# Designing an antibody Fv against a DUF2442 protein

The target is a DUF2442 domain-containing protein from Clostridia, possibly just one domain of it.

Target sequence: MIHMVPRPKEVKALEDYCLQVFFENGETKIYDMSALLEMPFYSKLKNKSLFNTVKVKDITLEWATGQDICPDELYNNSRSF

Its site spans a strand surface including Lys12, Gln20 and Thr28, a loop bearing Glu15 and Asp16, nearby helical residues, and the tail from Asn76 to Phe81.

Starting Fv and first lead: VH: EVQLVESGGGLVQPGGSLRLSCAASGFTSDFSVTHWVRQAPGKGLEWVASILTDVGIISYADSVKGRFTISADTSKNTAYLQMNSLRAEDTAVYYCAREYTVTMAYWGQGTLVTVSS VL: DIQMTQSPSSLSASVGDRVTITCRASQSINNFLAWYQQKPGKAPKLLIYSASRLRSGVPSRFSGSRSGTDFTLTISSLQPEDFATYYCQQSSEVPETFGQGTKVEIK

A model of the two together, with the target as the first chain:
Amino acid sequence: MIHMVPRPKEVKALEDYCLQVFFENGETKIYDMSALLEMPFYSKLKNKSLFNTVKVKDITLEWATGQDICPDELYNNSRSF
Amino acid sequence: EVQLVESGGGLVQPGGSLRLSCAASGFTSDFSVTHWVRQAPGKGLEWVASILTDVGIISYADSVKGRFTISADTSKNTAYLQMNSLRAEDTAVYYCAREYTVTMAYWGQGTLVTVSS
Amino acid sequence: DIQMTQSPSSLSASVGDRVTITCRASQSINNFLAWYQQKPGKAPKLLIYSASRLRSGVPSRFSGSRSGTDFTLTISSLQPEDFATYYCQQSSEVPETFGQGTKVEIK
């Protein structure tokens, strides 16, 4: 049995390095990138111009510089409203 | 410099209404999550309501649902809490707070609401 | 709803003491845990966010840690300005909930 988290449909980059994510199940959640930005893989995204390139790709999000986020991480570690 | 200023508190009889305002200045984003948090005299902090201003998503504590309405006017950088059908247990200092990194990073000074016969 | 159980409710300590305050969440909240300091007549002040990240401008004697659903705020060497009430708060889901508070008093 395969359990899949809802896919993102839309994303908006926020000034505080959070992401507002709209999911296919109708939820809107906030994902905080602050911890990931301290990791070398994500650290160049501290540049706001690069951070703002985030878009939905397939089952997750991707930045123009090639970074993506694990779909489970994105959904399960986002704050609900 | 970032600043939040609450206003609109006062003395009101049970069943009455008050409208609180939270004026924001110094923020670089027109997008925010704004919270109202209250603290009864000598008691702890209680979350009351939140609004995600860009999309208008609103949540309330069960204790205030149907009586309080949170709203925002982004052109004035101001959030509001309309409080109707006030009860003695609503007596508290009401704080507005603005979220940063999914936490209440910025707080106003608070405004006192007293509901008393 | 998520209950935040904070302990102790109060403590007495001397300047220079190491102080620990704990919060337990009734279910997983991941790292959506903040610590606030509040002095009488003042608004709460954010100290720690994301369980362990120190807010800019907060002294390094403050630290936060997580073990599962148990969270700890530590003040490594208590200073006179640290006598206050401390609150934990979860922001994982609404309704957002605070611990009951811990009053730190001078011995």
């Amino acid at each position: 049995m395969i359990h899949m988290v809802p896919r993102p449909k839309e994303v908006k980059a926020l000034e505080d390095y959070c992401l507002q994510v709209f999911f296919e199940n109708g939820e809107t959640k906030i994902y905080d990138m602050s911890a990931l930005l301290e990791m070398p893989f994500y650290s160049k995204l501290k540049n706001k111009s690069l951070f703002n390139t985030v878009k939905v790709k397939d089952i997750t999000l991707e930045w123009a510089t090639g970074q993506d986020i694990c779909p489970d991480e994105l959904y399960n570690n986002s704050r609900s409203f | 410099e970032v600043q939040l200023v609450e206003s609109g508190g006062g003395l009101v009889q049970p069943g009455g209404s008050l409208r609180l305002s939270c004026a924001a200045s110094g923020f670089t984003s027109d997008f925010s999550v704004t919270h109202w948090v209250r603290q009864a005299p000598g008691k702890g902090l209680e979350w009351v309501a939140s609004i995600l201003t860009d999309v208008g998503i609103i949540s309330y504590a069960d204790s205030v649902k149907g009586r309080f309405t949170i709203s925002a006017d982004t052109s004035k950088n101001t959030a509001y809490l309309q409080m109707n059908s006030l009860r003695a247990e609503d007596t508290a200092v009401y704080y507005c707070a603005r979220e940063y990194t999914v936490t209440m990073a910025y707080w106003g000074q608070g405004t006192l609401v007293t509901v008393s016969s | 709803d998520i209950q935040m159980t904070q302990s102790p409710s109060s403590l007495s300590a001397s300047v220079g003491d190491r102080v620990t305050i704990t919060c337990r969440a009734s279910q997983s909240i991941n790292n959506f845990l903040a610590w606030y300091q509040q002095k009488p007549g003042k608004a709460p002040k954010l100290l720690i966010y994301s369980a362990s990240r120190l807010r800019s401008g907060v002294p390094s004697r403050f630290s936060g840690s997580r073990s599962g659903t148990d969270f700890t705020l530590t003040i490594s060497s208590l200073q006179p300005e640290d006598f206050a009430t401390y609150y934990c708060q979860q922001s994982s889901e609404v309704p957002e909930t605070f611990g009951q508070g811990t009053k730190v008093e001078i011995k």

H: and L: mark the binder's heavy and light chains, each numbered sequentially; unprefixed residues are the target's. Each design is built on, and compared with, the current lead. Every structure, gain, loss and tie here is computed rather than measured.

## CDR-H2, CDR-L3 and their surroundings

How do H:p.Ile57Leu and L:p.Ser91Arg fare together?

Prediction: The pair ranks far worse. H:Ile57 in CDR-H2 packs against Thr28 and Phe81, while L:Ser91 in CDR-L3 grazes Arg79. A second arginine there might crowd or repel Arg79, but no reliable pose emerges, and the two effects cannot be separated.

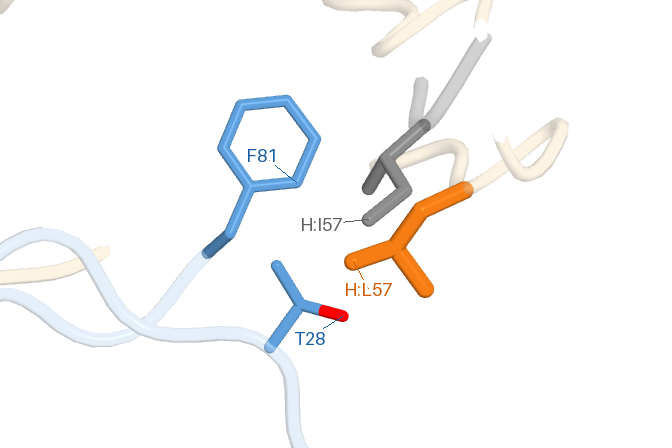
H:p.Ile57Leu near Thr28 and Phe81, with the old side chain gray, the new one orange and target residues blue. Only one of the repeated predictions is pictured each time, with dashes for its possible hydrogen bonds; the description keeps to bonds found in a majority of the models.

What does H:p.Asp54Gln do?

Prediction: It underperforms in silico. H:Asp54 in CDR-H2 forms a salt bridge with Lys12. The new pose is uncertain, but neutral glutamine cannot supply that charge pairing.

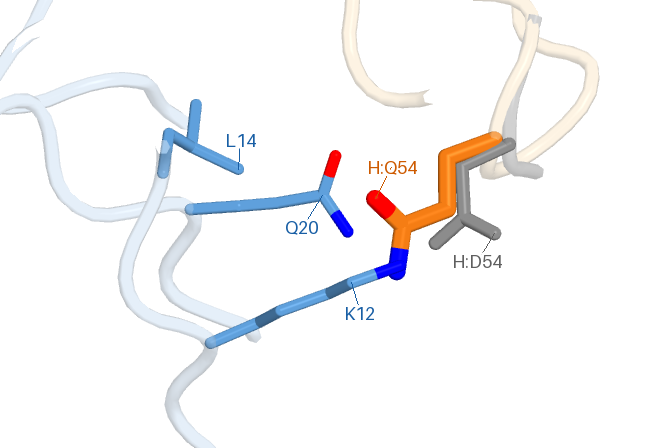
H:p.Asp54Gln overlaid on the earlier pose, with Lys12, Leu14 and Gln20.

And H:p.Asp54Leu with L:p.Ser92Pro?

Prediction: Predicted affinity is much lower. Leucine also lacks a charge for Lys12. In CDR-L3, L:Ser92 hydrogen-bonds to Ser80, backbone to backbone, and proline restricts the backbone and lacks an amide hydrogen. Either could matter, and the pose is unresolved.

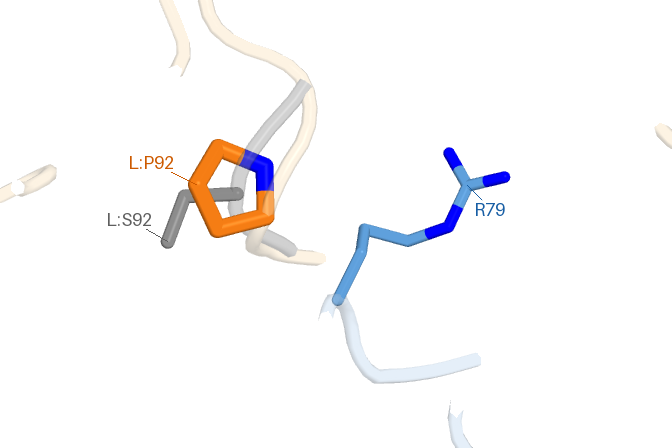
L:p.Ser92Pro overlaid on the earlier pose, beside Arg79.

What happens with L:p.Ser91Gln?

Prediction: This is a far poorer predicted binder, with no dependable pose. Serine only brushes Arg79, yet both designs with a longer residue here fall sharply, suggesting limited room.

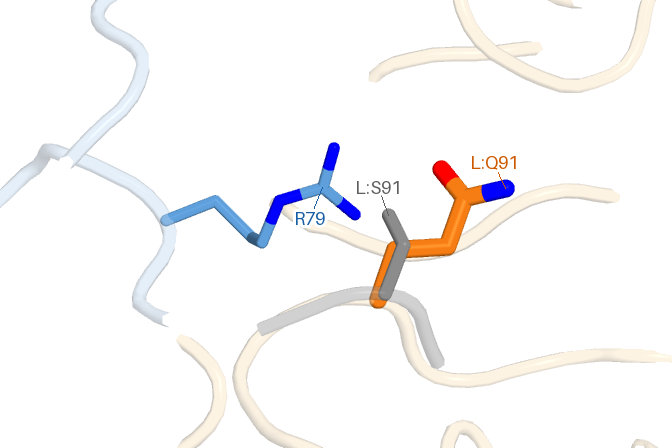
L:p.Ser91Gln overlaid on the earlier pose, beside Arg79.

How does L:p.Glu96Pro compare?

Prediction: It ranks far worse. L:Glu96 in CDR-L3 makes a salt bridge with Arg79. Proline removes the charge and may distort the loop, though the resulting pose is unclear.

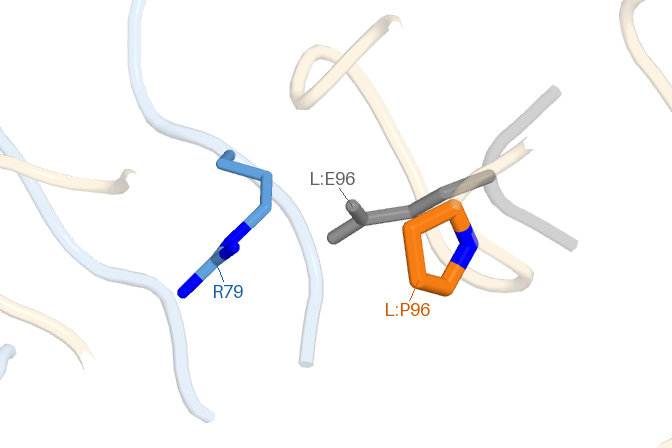
L:p.Glu96Pro beside Arg79.

What about H:p.Leu52Val?

Prediction: The mutation is predicted to be harmful. H:Leu52 in CDR-H2 rests against Phe81. Shorter valine may not reach the ring, but no trustworthy pose confirms this.

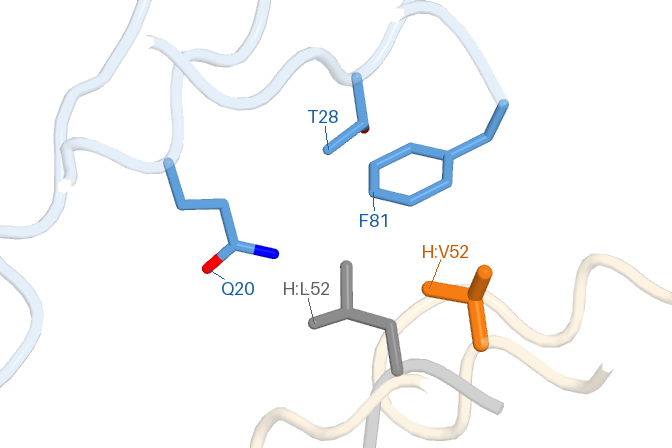
H:p.Leu52Val near Gln20, Thr28 and Phe81.

What follows from H:p.Tyr100Leu plus L:p.Glu96Asp?

Prediction: The design underperforms badly in silico. H:Tyr100 in CDR-H3 lies against Asp16, and L:Glu96 pairs with Arg79. One loses its ring and the other shortens; without a settled pose, neither can be singled out.

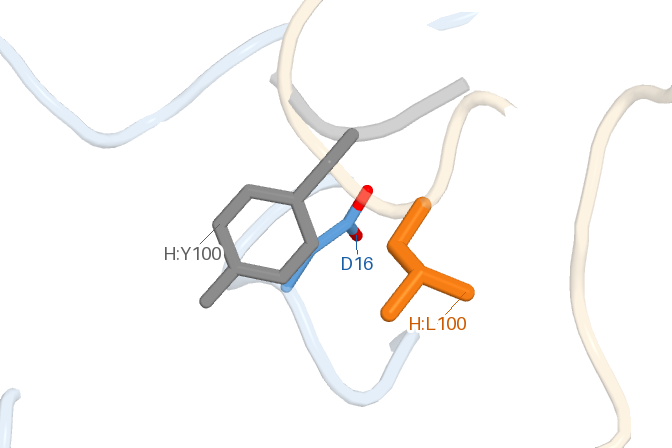
H:p.Tyr100Leu overlaid on the earlier pose, beside Asp16.

How does H:p.Ser59Tyr fare?

Prediction: Predicted affinity is far lower. H:Ser59 in CDR-H2 makes only glancing contact with Phe81. A bulky ring may crowd this spot, though the modelled pose is unreliable.

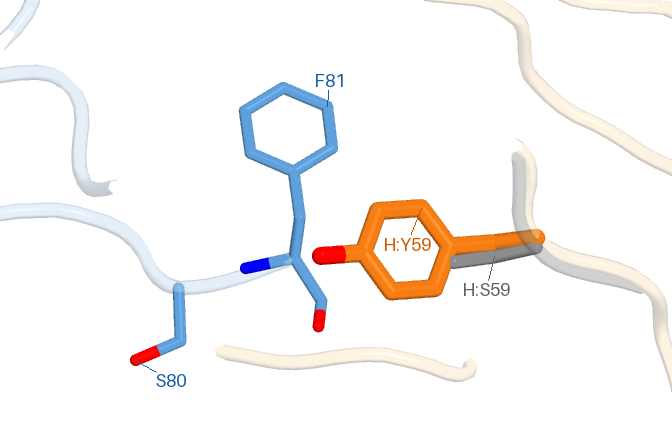
H:p.Ser59Tyr overlaid on the earlier pose, with Ser80 and Phe81.

What is the effect of H:p.Ile57Arg?

Prediction: It is predicted to be harmless, ranking about level, and is not kept. Arginine still packs on Phe81 and trades the Thr28 contact for a hydrogen bond to the Gly26 backbone. H:Ser50 gains packing with Phe81 while H:Val55 loses Phe22, so the changes may cancel.

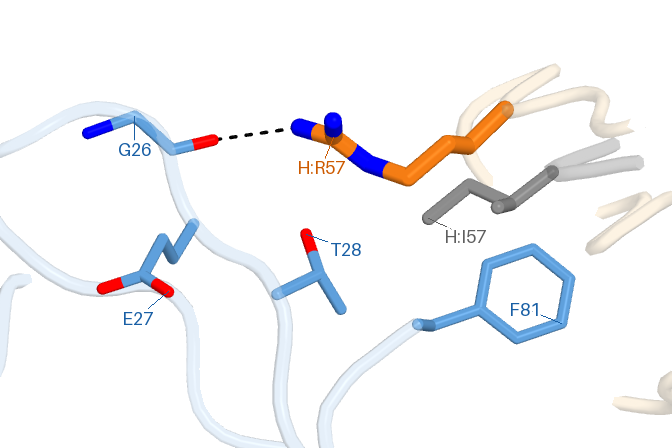
H:p.Ile57Arg with Gly26, Glu27, Thr28 and Phe81.

## Around Arg79 and Ser80

What does L:p.Ser92Asn do?

Prediction: It outperforms the current lead in silico and replaces it. The backbone bond to Ser80 persists, so the residue's own contacts do not explain the gain. Nearby, L:Phe32 shifts from Asn77 and Ser78 toward Asp32, and L:Tyr49 replaces H:Thr101 in hydrogen-bonding to Asp16.

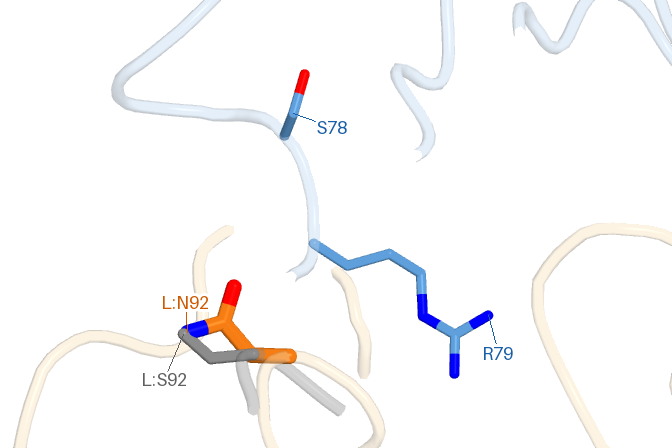
L:p.Ser92Asn near Ser78 and Arg79.

How do L:p.Asn92Lys and L:p.Glu96Asp fare together?

Prediction: This is a far better predicted binder, and both mutations pass into the new lead. L:Lys92 keeps the Ser80 bond and adds one to the Ser78 backbone, despite lying near the like-charged Lys29. L:Asp96 retains the Arg79 salt bridge, H:Glu99 now packs on Arg79, and H:Thr101 regains its Asp16 bond. The tail may fit more snugly, but neither mutation can take sole credit.

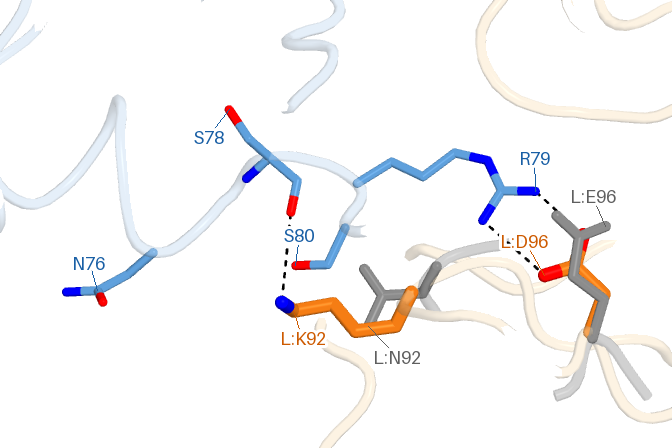
L:p.Asn92Lys and L:p.Glu96Asp with Asn76, Ser78, Arg79 and Ser80.

What about H:p.Glu99Asp with L:p.Glu93Asp?

Prediction: The pair ranks far worse. In CDR-H3, H:Asp99 keeps glutamate's salt bridge to Arg79 but not its packing. In CDR-L3, L:Asp93 turns a faint contact into a hydrogen bond with Ser80. The H:Asp54 bridge to Lys12 and the H:Thr101 bond to Asp16 vanish, suggesting that the shorter acids, singly or jointly, shift the fit.

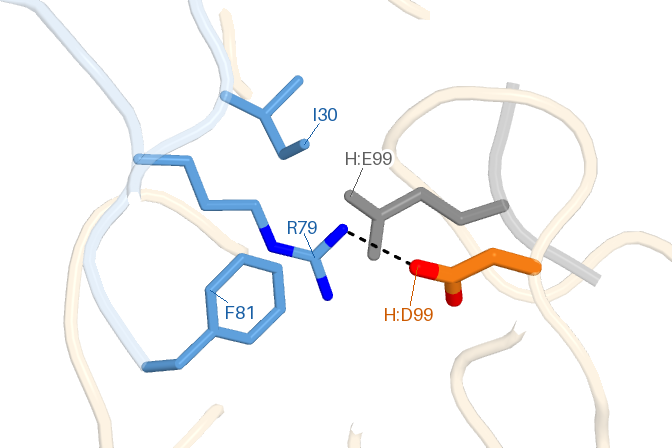
H:p.Glu99Asp with Ile30, Arg79 and Phe81.

## The CDR1 loops and their neighbours

How do H:p.Thr28Lys and L:p.Asn30Thr compare with the current lead?

Prediction: They underperform in silico. In CDR-H1, lysine merely skims Glu15, as threonine does. In CDR-L1, L:Asn30 hydrogen-bonds to Asn77 and the Asn76 backbone, whereas L:Thr30 makes neither bond. That loss is a plausible cause, although it is not tested alone.

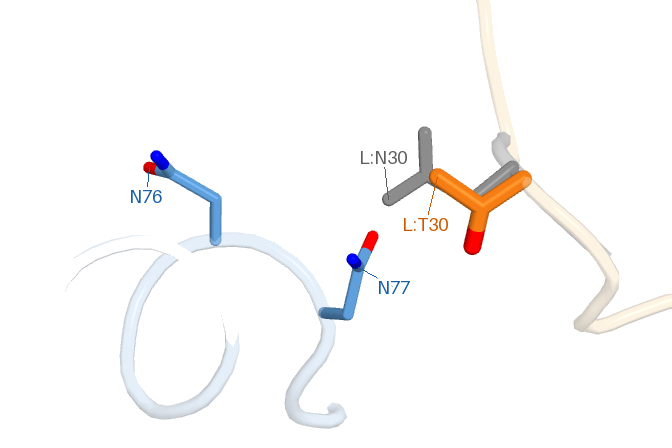
L:p.Asn30Thr beside Asn76 and Asn77.

What comes of H:p.Leu52Tyr with L:p.Phe32Pro?

Prediction: Predicted affinity is much lower, and no firm pose is found. Tyrosine may be too large for leucine's place against Phe81. Proline removes the CDR-L1 ring that covers Asn77, Ser78 and Arg79. Either or both may be responsible.

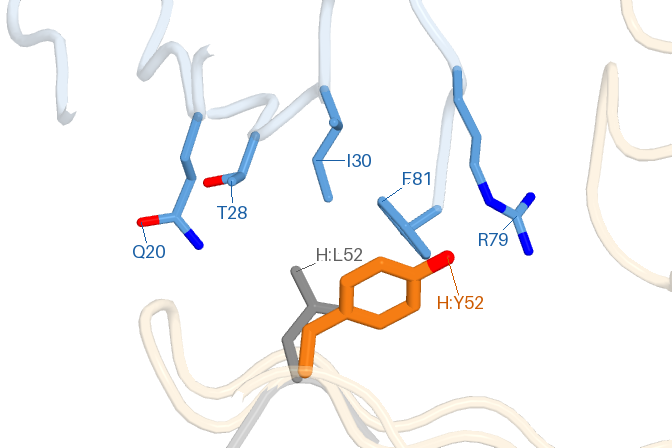
H:p.Leu52Tyr overlaid on the earlier pose, with Gln20, Thr28, Ile30, Arg79 and Phe81.

What does H:p.Ser29Trp change?

Prediction: The ranking is about the same, and the current lead stays. H:Ser29 in CDR-H1 touches Glu15, whereas tryptophan finds no lasting partner. H:Phe31 also loses Gln20 and Ile30, so the contacts do not explain the tie.

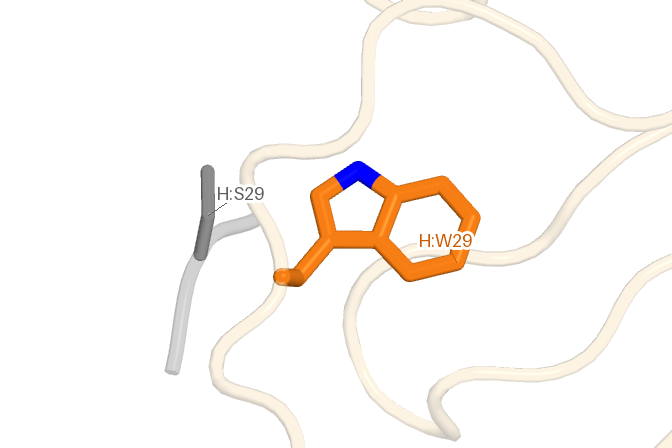
H:p.Ser29Trp, with the old binder overlaid on the new pose and no target residue near enough to draw.

## CDR-H3 beside Asp16

How does H:p.Thr101Leu fare?

Prediction: It is predicted to be harmless but no better, and is not adopted. Leucine preserves the backbone hydrogen bond to Asp16 and adds packing there, while L:Arg53 swaps its Glu38 salt bridge for a bond to Ser34. Bonding through the backbone probably leaves some freedom in the side chain.

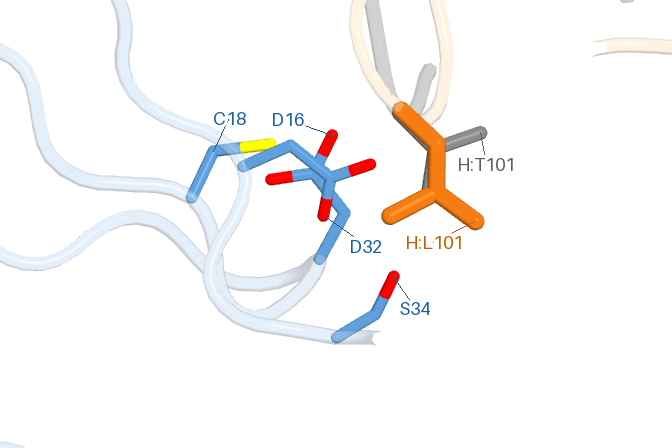
H:p.Thr101Leu with Asp16, Cys18, Asp32 and Ser34.

And H:p.Tyr100Leu on its own?

Prediction: It ranks far worse. Tyrosine packs on Asp16, but leucine only grazes Leu14. The Lys12 salt bridge and packing on Thr28 and Arg79 also lapse, so the ring may help seat the whole heavy chain. This mutation could also account for the earlier drop when it accompanies L:p.Glu96Asp.

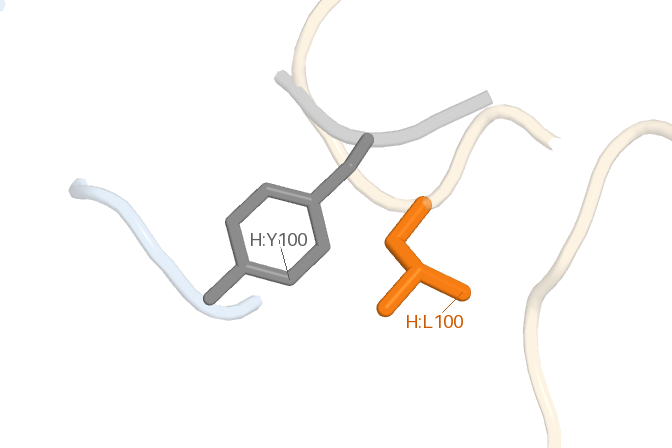
H:p.Tyr100Leu, with the old binder overlaid on the new pose and no target residue near enough to draw.

## The whole interface

The best design carries L:p.Ser92Lys and L:p.Glu96Asp relative to the start. It ranks far better than the starting Fv, and its interface is modelled with confidence.

Final sequence: VH: EVQLVESGGGLVQPGGSLRLSCAASGFTSDFSVTHWVRQAPGKGLEWVASILTDVGIISYADSVKGRFTISADTSKNTAYLQMNSLRAEDTAVYYCAREYTVTMAYWGQGTLVTVSS VL: DIQMTQSPSSLSASVGDRVTITCRASQSINNFLAWYQQKPGKAPKLLIYSASRLRSGVPSRFSGSRSGTDFTLTISSLQPEDFATYYCQQSKEVPDTFGQGTKVEIK

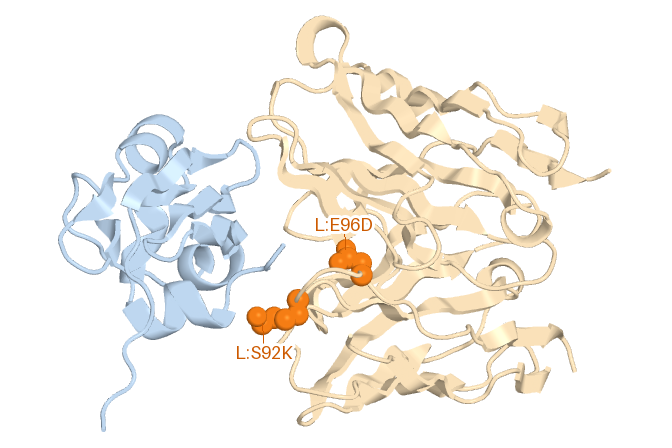
The final complex, with the target pale blue, the binder pale orange and side chains that differ from the start as orange spheres.

The predictions favor acids facing the target's basic residues: H:Glu99 and L:Asp96 at Arg79, and H:Asp54 at Lys12. Along the tail, they favor L:Lys92, in combination with L:Asp96, bonding to the backbones of Ser78 and Ser80, with the amide of L:Asn30 and the ring of L:Phe32 alongside. Phe81 suits medium-sized hydrophobic partners, notably H:Leu52, and Asp16 suits the aromatic H:Tyr100.

H:Ser29, H:Ile57 and H:Thr101 each tolerate a replacement without gain. The predictions argue against enlarging L:Ser91 or H:Ser59, resizing H:Leu52, neutralizing H:Asp54, removing the H:Tyr100 ring, or putting proline in the light-chain loops that hold the tail.